Researcher: Which surface of the target does the binder cover? The target is the heterocyst frequency control protein PatD, from unclassified Synechococcales: MCKFSLPKNYSQTLQSFEAQLATIAAMLWADSVDQLATQAQTLQQYFQHHIQPLDAEQLPTEQRSRFRSVQTELHRQMRLLQTDLLFLRNAHQADTASQRQQQVGDRLVSLRNYCAVLRQESGEESP

The starting binder is a nanobody: QVQLQESGGGLVQAGGSLRLSCAASGSSISNYDLGWYRQAPGKEREFVAAITPGYTPSYADSVKGRFTISRDNAKNTVYLQMNSLKPEDTAVYYCAVITYSTRLRHYWGQGTQVTVSS

Predicted structure:
Amino acid sequence: MCKFSLPKNYSQTLQSFEAQLATIAAMLWADSVDQLATQAQTLQQYFQHHIQPLDAEQLPTEQRSRFRSVQTELHRQMRLLQTDLLFLRNAHQADTASQRQQQVGDRLVSLRNYCAVLRQESGEESP
Amino acid sequence: QVQLQESGGGLVQAGGSLRLSCAASGSSISNYDLGWYRQAPGKEREFVAAITPGYTPSYADSVKGRFTISRDNAKNTVYLQMNSLKPEDTAVYYCAVITYSTRLRHYWGQGTQVTVSS
């Protein structure tokens, strides 16, 4: 399993994204409906402006296809997260809300795992 | 299995300060996100603050600028410094460990009472 040779700023950008995922996760188990929605919008804007534009061309040629595949999966998971959060916000019954919270939680794990793959244990010059 | 115990709560006058501590045992917290939450009577648990293994903090809007979360991984402990306390901060405060291994899970502490008198 090959590690990515990321530019240092890519690693920092991914770490910032992961911190925002952590904030969403922390809010998920609390009565934070308005702040959760605001934080979700902040996460989406960060993804669009900083994660989506990451350029596989900056990586060694043999790593580019795999990097693009993980980017595509991150994008798909982000779209699904937005849907999961909408369903959670609109859940008015306790058992439905609990199910939607679990769905969001599972999505956050998936997103963090893809970020881990990108940064991964790369061992390269992390701060 | 991680076990969490909060301390440092008590009665304090509005405008005052308290420092909460949460000691973890049974497992190292170094690789996990940590959080503080609070629950006032008759209300649901509210997010207060969180901090990543990389030391990036986040805060609820209601406490930004007044509260500071920190972690001491060597002591297996997370802290909440609470300044400029208001009666609205009165609640039981809980710390939590947040893990992402196979599922997102929260491990909760026992809670410590904070009461802010006017």

Modeller: It covers an alanine-rich helix running through the target's Ala19, Ala25 and Trp29, the loop after it, and a neighbouring helix bearing Asp106, Val109 and Arg112. All structures and binding outcomes here are computed, not measured. Numbering is sequential along each chain, with no antibody scheme.

Researcher: Does G54R, in CDR2, make a weaker or stronger partner?

Modeller: Neither, by prediction. The binder's Gly54 has no lasting contact. Arginine reaches the target's Gln15 and pairs with Glu121, but also nears its Arg119, so attraction and repulsion may cancel. The starting sequence remains the working design.

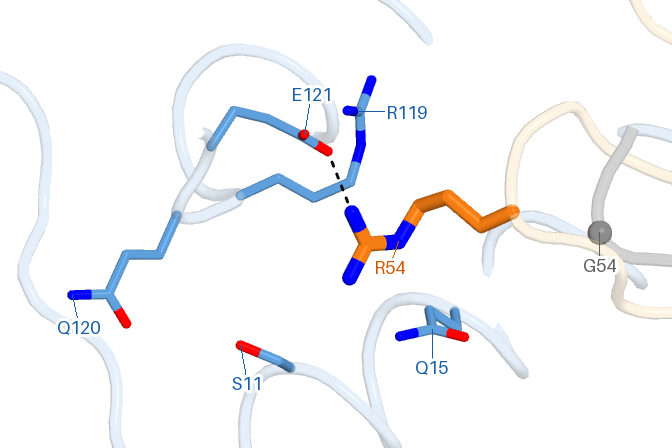
G54R near the target's Gln15, Arg119 and Glu121, with the old residue gray, the new orange and target residues blue. Dashes in these pictures mark polar contacts in a single prediction; only those that persist from model to model count as bonds in the text.

Researcher: With S58G, Y100K, R103K and H106R, would binding suffer?

Modeller: No, it is predicted to hold steady. The binder shifts, loses its hydrogen bond to the target's Thr23 and salt bridge to Asp106, and keeps little contact at position 100. New contacts from its Phe47 and Thr102 may compensate, though they hardly explain the tie. The mutations are not kept.

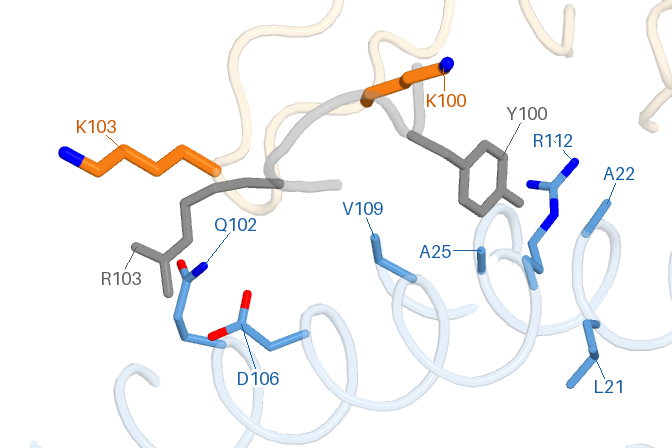
Y100K and R103K beside the target's Gln102, Asp106, Val109 and Arg112.

Researcher: Could Y100W, in CDR3, boost binding?

Modeller: Yes, predicted binding improves. Tyrosine rests against the target's Ala25, Val109 and Arg112; tryptophan adds Leu21, Ala22 and Leu108. Its larger ring probably fills the mostly nonpolar space between the helices better, outweighing a lost salt bridge between the binder's Asp33 and the target's Arg112. This becomes the working design.

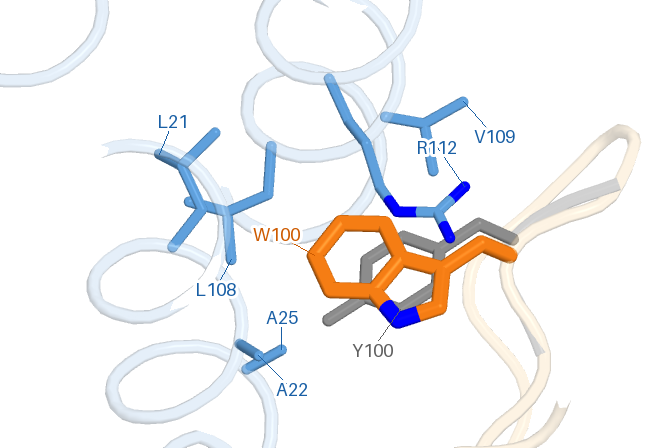
Y100W among the target's Leu21, Ala22, Ala25, Leu108, Val109 and Arg112.

Researcher: Up, down or flat: binding after W100M, T102R, R105Y and H106F?

Modeller: Down, by prediction. Methionine gives up the target's Leu21 and Ala22. Phenylalanine still meets the target's Trp29 but cannot make histidine's hydrogen bond to the Ala25 backbone. Either loss could matter, and the binder's Arg102 and Tyr105 add no firm contact. The working design stands.

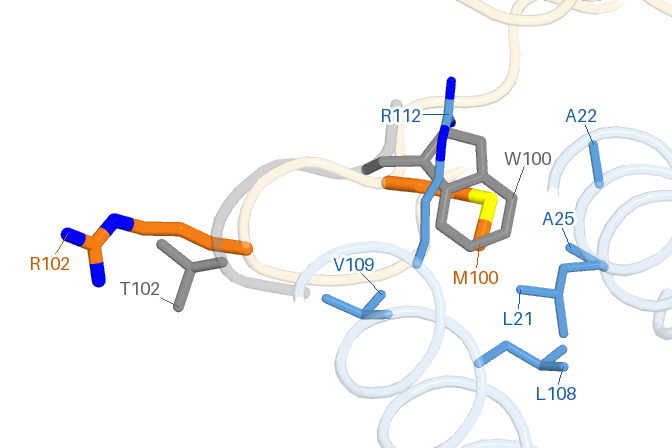
W100M and T102R with the target's Leu21, Ala22, Ala25 and Val109.

Researcher: Is the design with S58H, W100Y, R103T and H106L weaker or stronger?

Modeller: Much weaker, the prediction says, so it is dropped. No reliable bound arrangement emerges, leaving no new contacts to explain the result. The replaced side chains had engaged both target helices, including Thr23, Trp29, Asp106 and Leu108.

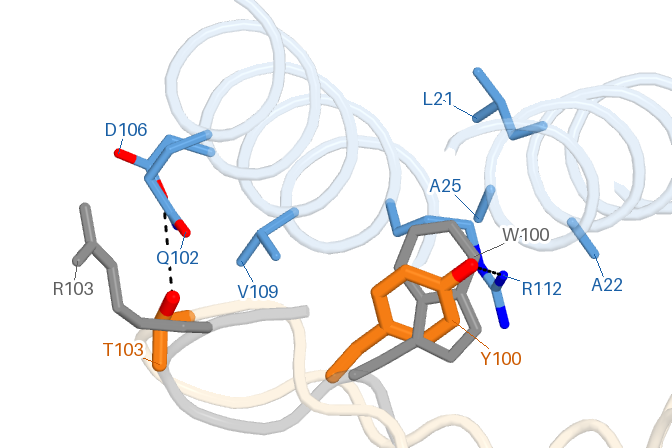
W100Y and R103T with the target's Ala25, Gln102, Asp106 and Arg112.

Researcher: Would I98N, W100M, R103K and L104N hurt binding?

Modeller: Yes, modelled binding suffers. The binder shifts, its Met100 retains only the target's Arg112, and the salt bridge to the target's Asp106 goes. Both asparagines merely graze the surface, whereas isoleucine and leucine lay against the target's Ala26, Ala25 and Gly105. Polar amides plausibly suit that nonpolar patch poorly. Nothing is kept.

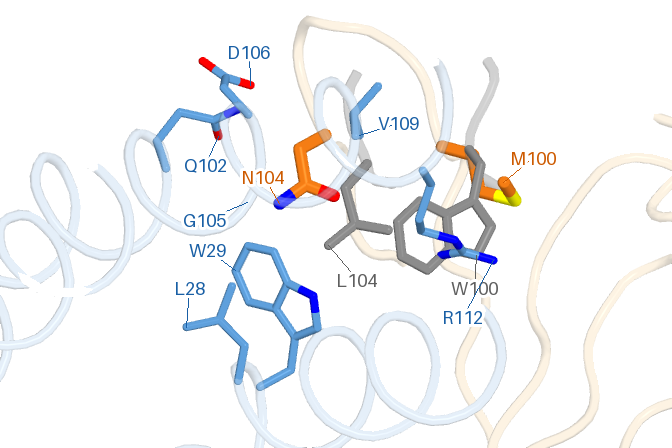
W100M and L104N near the target's Trp29, Gly105, Val109 and Arg112.

Researcher: Could D33E, T56Y, S58P and R103Y strengthen binding?

Modeller: No, they are expected to reduce it. Proline keeps contact with the target's Thr23, but neither tyrosine finds a steady partner, giving up the old residues' hold on Ala19, Gln102 and Asp106. The binder moves and its Leu104 loses its seat too, so the cause is uncertain. The working design is unchanged.

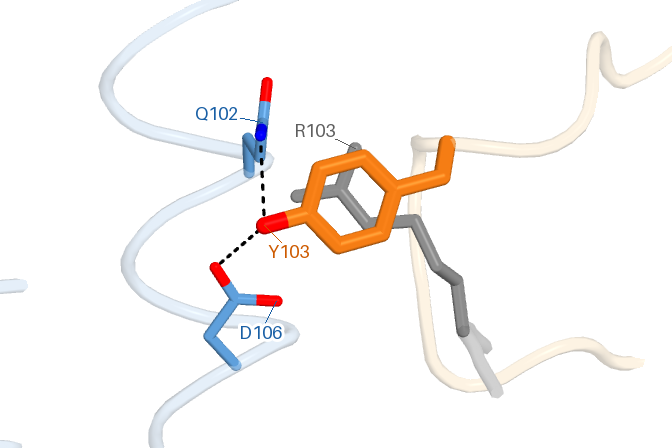
R103Y near the target's Gln102 and Asp106, with the old binder laid onto the new pose.

Researcher: Up, down or flat after T56N?

Modeller: Flat, as computed. Asparagine, another small polar residue, touches the target's Ala19 from CDR2 as threonine does. The working design stays as it is.

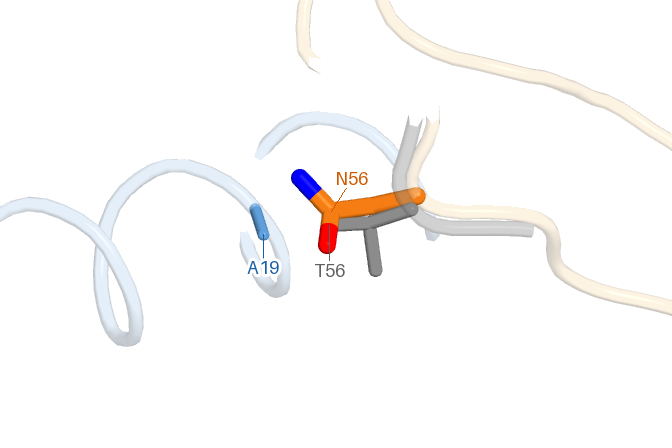
T56N beside the target's Ala19.

Researcher: Do T56D, Y59K, W100I and T102I make a weaker or stronger partner?

Modeller: Far weaker, by prediction. In a shifted pose, the binder's Ile100 misses the target's Leu21, Ala22, Leu108 and Arg112. The binder's Asp56 only skims the target's Ala19, its position 59 loses a backbone hydrogen bond, and its Arg103 loses its salt bridge. Its Ile102 gains the target's Leu28, Gln101 and Gln102, apparently too little to compensate. The design is dropped.

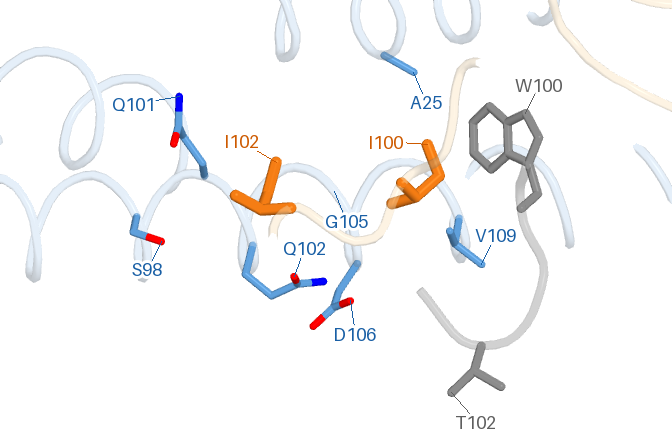
W100I and T102I near the target's Ala25, Gln101, Gln102 and Val109, with the old binder laid onto the new pose.

Researcher: If L104F were made, would binding suffer?

Modeller: Yes, predicted binding falls. Phenylalanine keeps leucine's contacts with the target's Ala25 and Gly105 and adds Leu28, Trp29 and a backbone hydrogen bond to Gln102. The binder's Arg103 stops leaning on that glutamine, perhaps through crowding, but the contacts do not clearly explain the decline. Leucine stays.

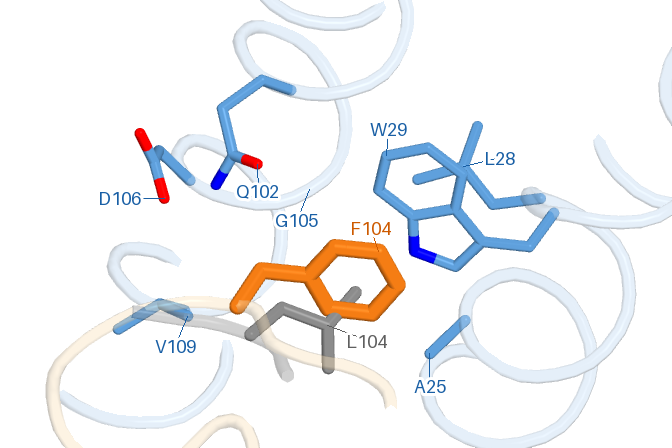
L104F among the target's Ala25, Leu28, Trp29, Gln102 and Gly105.

Researcher: Could G54R boost binding now that the binder has Trp100?

Modeller: No, it is expected to stay level. Unlike glycine, arginine meets the target's Gln15, but it again sits near the like-charged Arg119, which may offset the gain. The working design is unchanged.

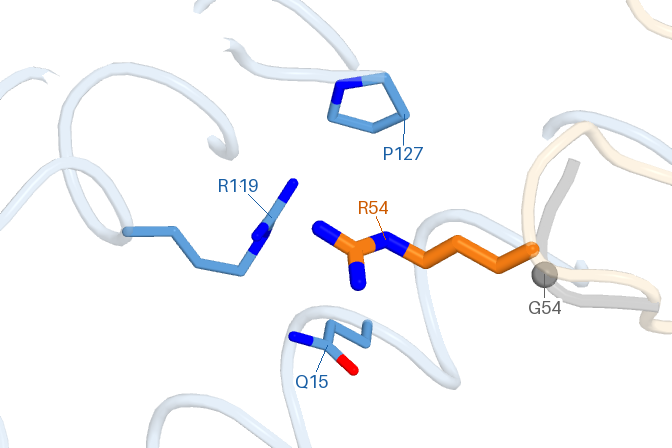
G54R with the target's Gln15, Arg119 and Pro127.

Researcher: Up, down or flat with S58Y, Y59M, S101G and L104P?

Modeller: Sharply down, in the prediction. The binder's Pro104 trades the target's Ala25 and Gly105 for Trp29, and its Met59 lacks the old backbone hydrogen bond to the target's Gln35, although its Tyr58 adds the target's Ala22. Glycine loosens a backbone and proline restricts it, so a reshaped CDR3 may underlie the accompanying shift in pose. None is kept.

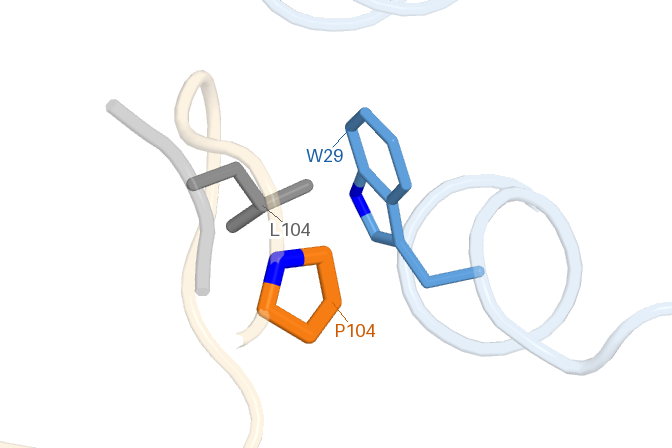
L104P beside the target's Trp29, with the old binder laid onto the new pose.

Researcher: Is the S30R design weaker or stronger?

Modeller: Apparently neither, as modelled. Neither serine nor arginine at this CDR1 position makes lasting contact with the target. The working design stands.

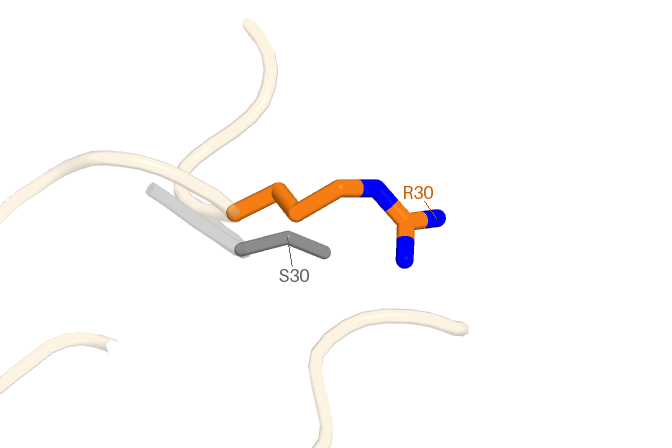
S30R, with no target residue close enough to draw.

Researcher: Would binding suffer with D33V, S58L, W100V and H106D?

Modeller: Yes, severely, by prediction. The binder's Val100 loses the target's Ala22 and Ala25, and aspartate abandons histidine's contacts with Ala25 and Trp29; a charge probably fits badly there. The binder shifts, pulling its framework Tyr37 off the target's Ala26 and Ala30. New nonpolar contacts from the binder's Val33 and Leu58 do not rescue it, and it is dropped.

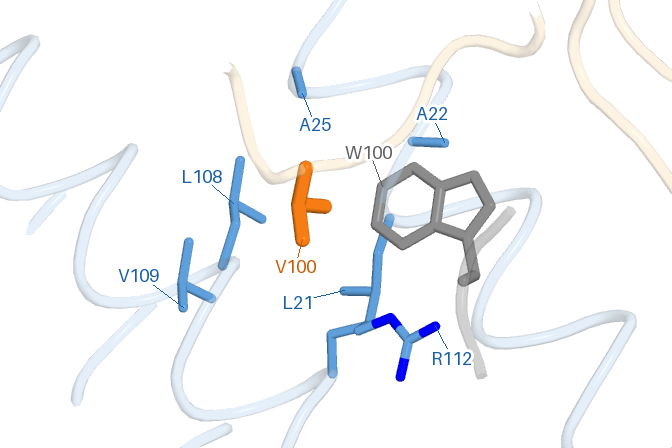
W100V among the target's Leu21, Ala25, Leu108 and Val109, with the old binder laid onto the new pose.

Researcher: Could S30R, G54R, T56N and H106A together boost binding?

Modeller: Yes, computed binding improves. The binder's Arg30 stays free, while its Arg54 and Asn56 meet the target's Gln15 and Ala19. Alanine gives up histidine's hydrogen bond but still touches the target's Trp29. That tryptophan now also contacts the binder's Tyr37 and Ile98, and its backbone accepts a hydrogen bond from the binder's Arg45.

The smaller side chain may let these neighbours close in. The other three mutations are each neutral alone, but H106A is never isolated, so the credit belongs to the combination. All four enter the working design.

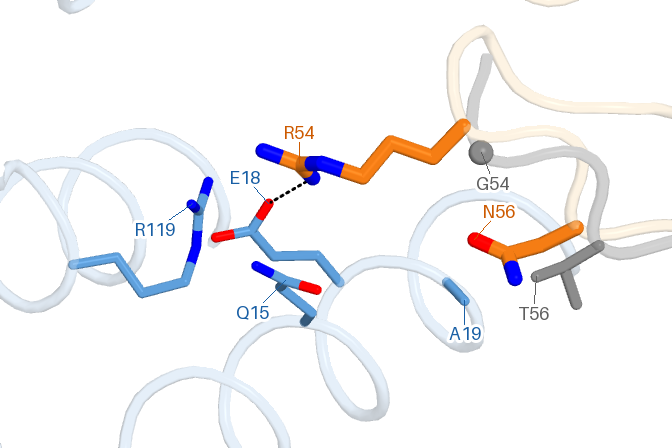
G54R and T56N near the target's Gln15, Glu18, Ala19 and Arg119.

Researcher: Up, down or flat after R103L?

Modeller: Flat, by prediction. Leucine forfeits arginine's hydrogen bond to the target's Gln102 and salt bridge to Asp106. Those bonds may be worth little in competition with water, or new contacts from the binder's Trp100 and Leu104 may compensate. Arginine stays.

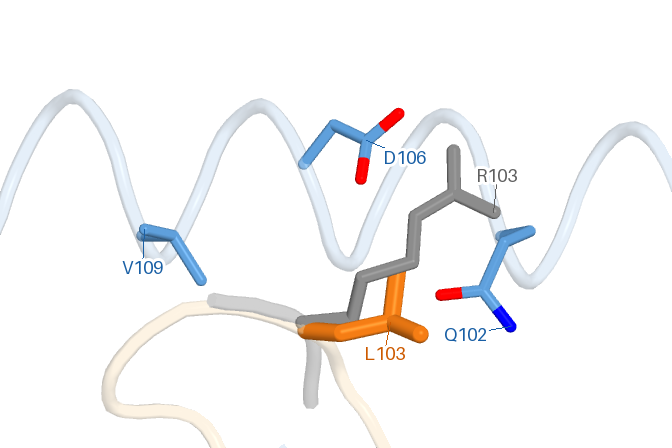
R103L beside the target's Gln102, Asp106 and Val109.

Researcher: Which design comes out best overall?

Modeller: The one carrying S30R, G54R, T56N, Y100W and H106A, which has a confidently modelled interface and is predicted to bind far better than the start: QVQLQESGGGLVQAGGSLRLSCAASGSSIRNYDLGWYRQAPGKEREFVAAITPRYNPSYADSVKGRFTISRDNAKNTVYLQMNSLKPEDTAVYYCAVITWSTRLRAYWGQGTQVTVSS

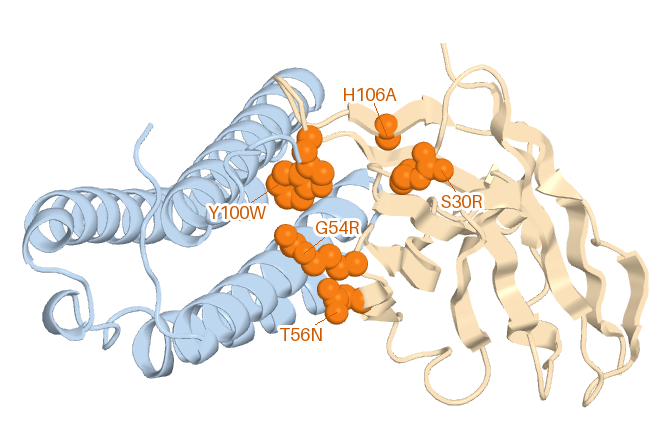
The final complex, with the target pale blue, the binder pale orange and side chains that differ from the start as orange spheres.

Researcher: What does this target want from a binder?

Modeller: The predictions most clearly favor tryptophan at binder position 100, spanning the nonpolar faces of both helices. They also favor a close fit over the target's Ala25, Ala26 and Trp29, supplied by the binder's aliphatic Ile98 and Leu104, aromatic Tyr37, Phe47 and Trp108 and, in the best combination, a small Ala106. The binder's Arg45 adds hydrogen bonds to the target's backbone.

Binder positions 30, 54 and 56 accept the polar replacements tried, and 103 takes arginine or leucine. The predictions disfavor phenylalanine at 104, despite its extra contacts. They also disfavor every design that replaces Trp100, and those with asparagine at 98 and 104, proline at 104 or aspartate at 106, though these warnings all come from combined mutations.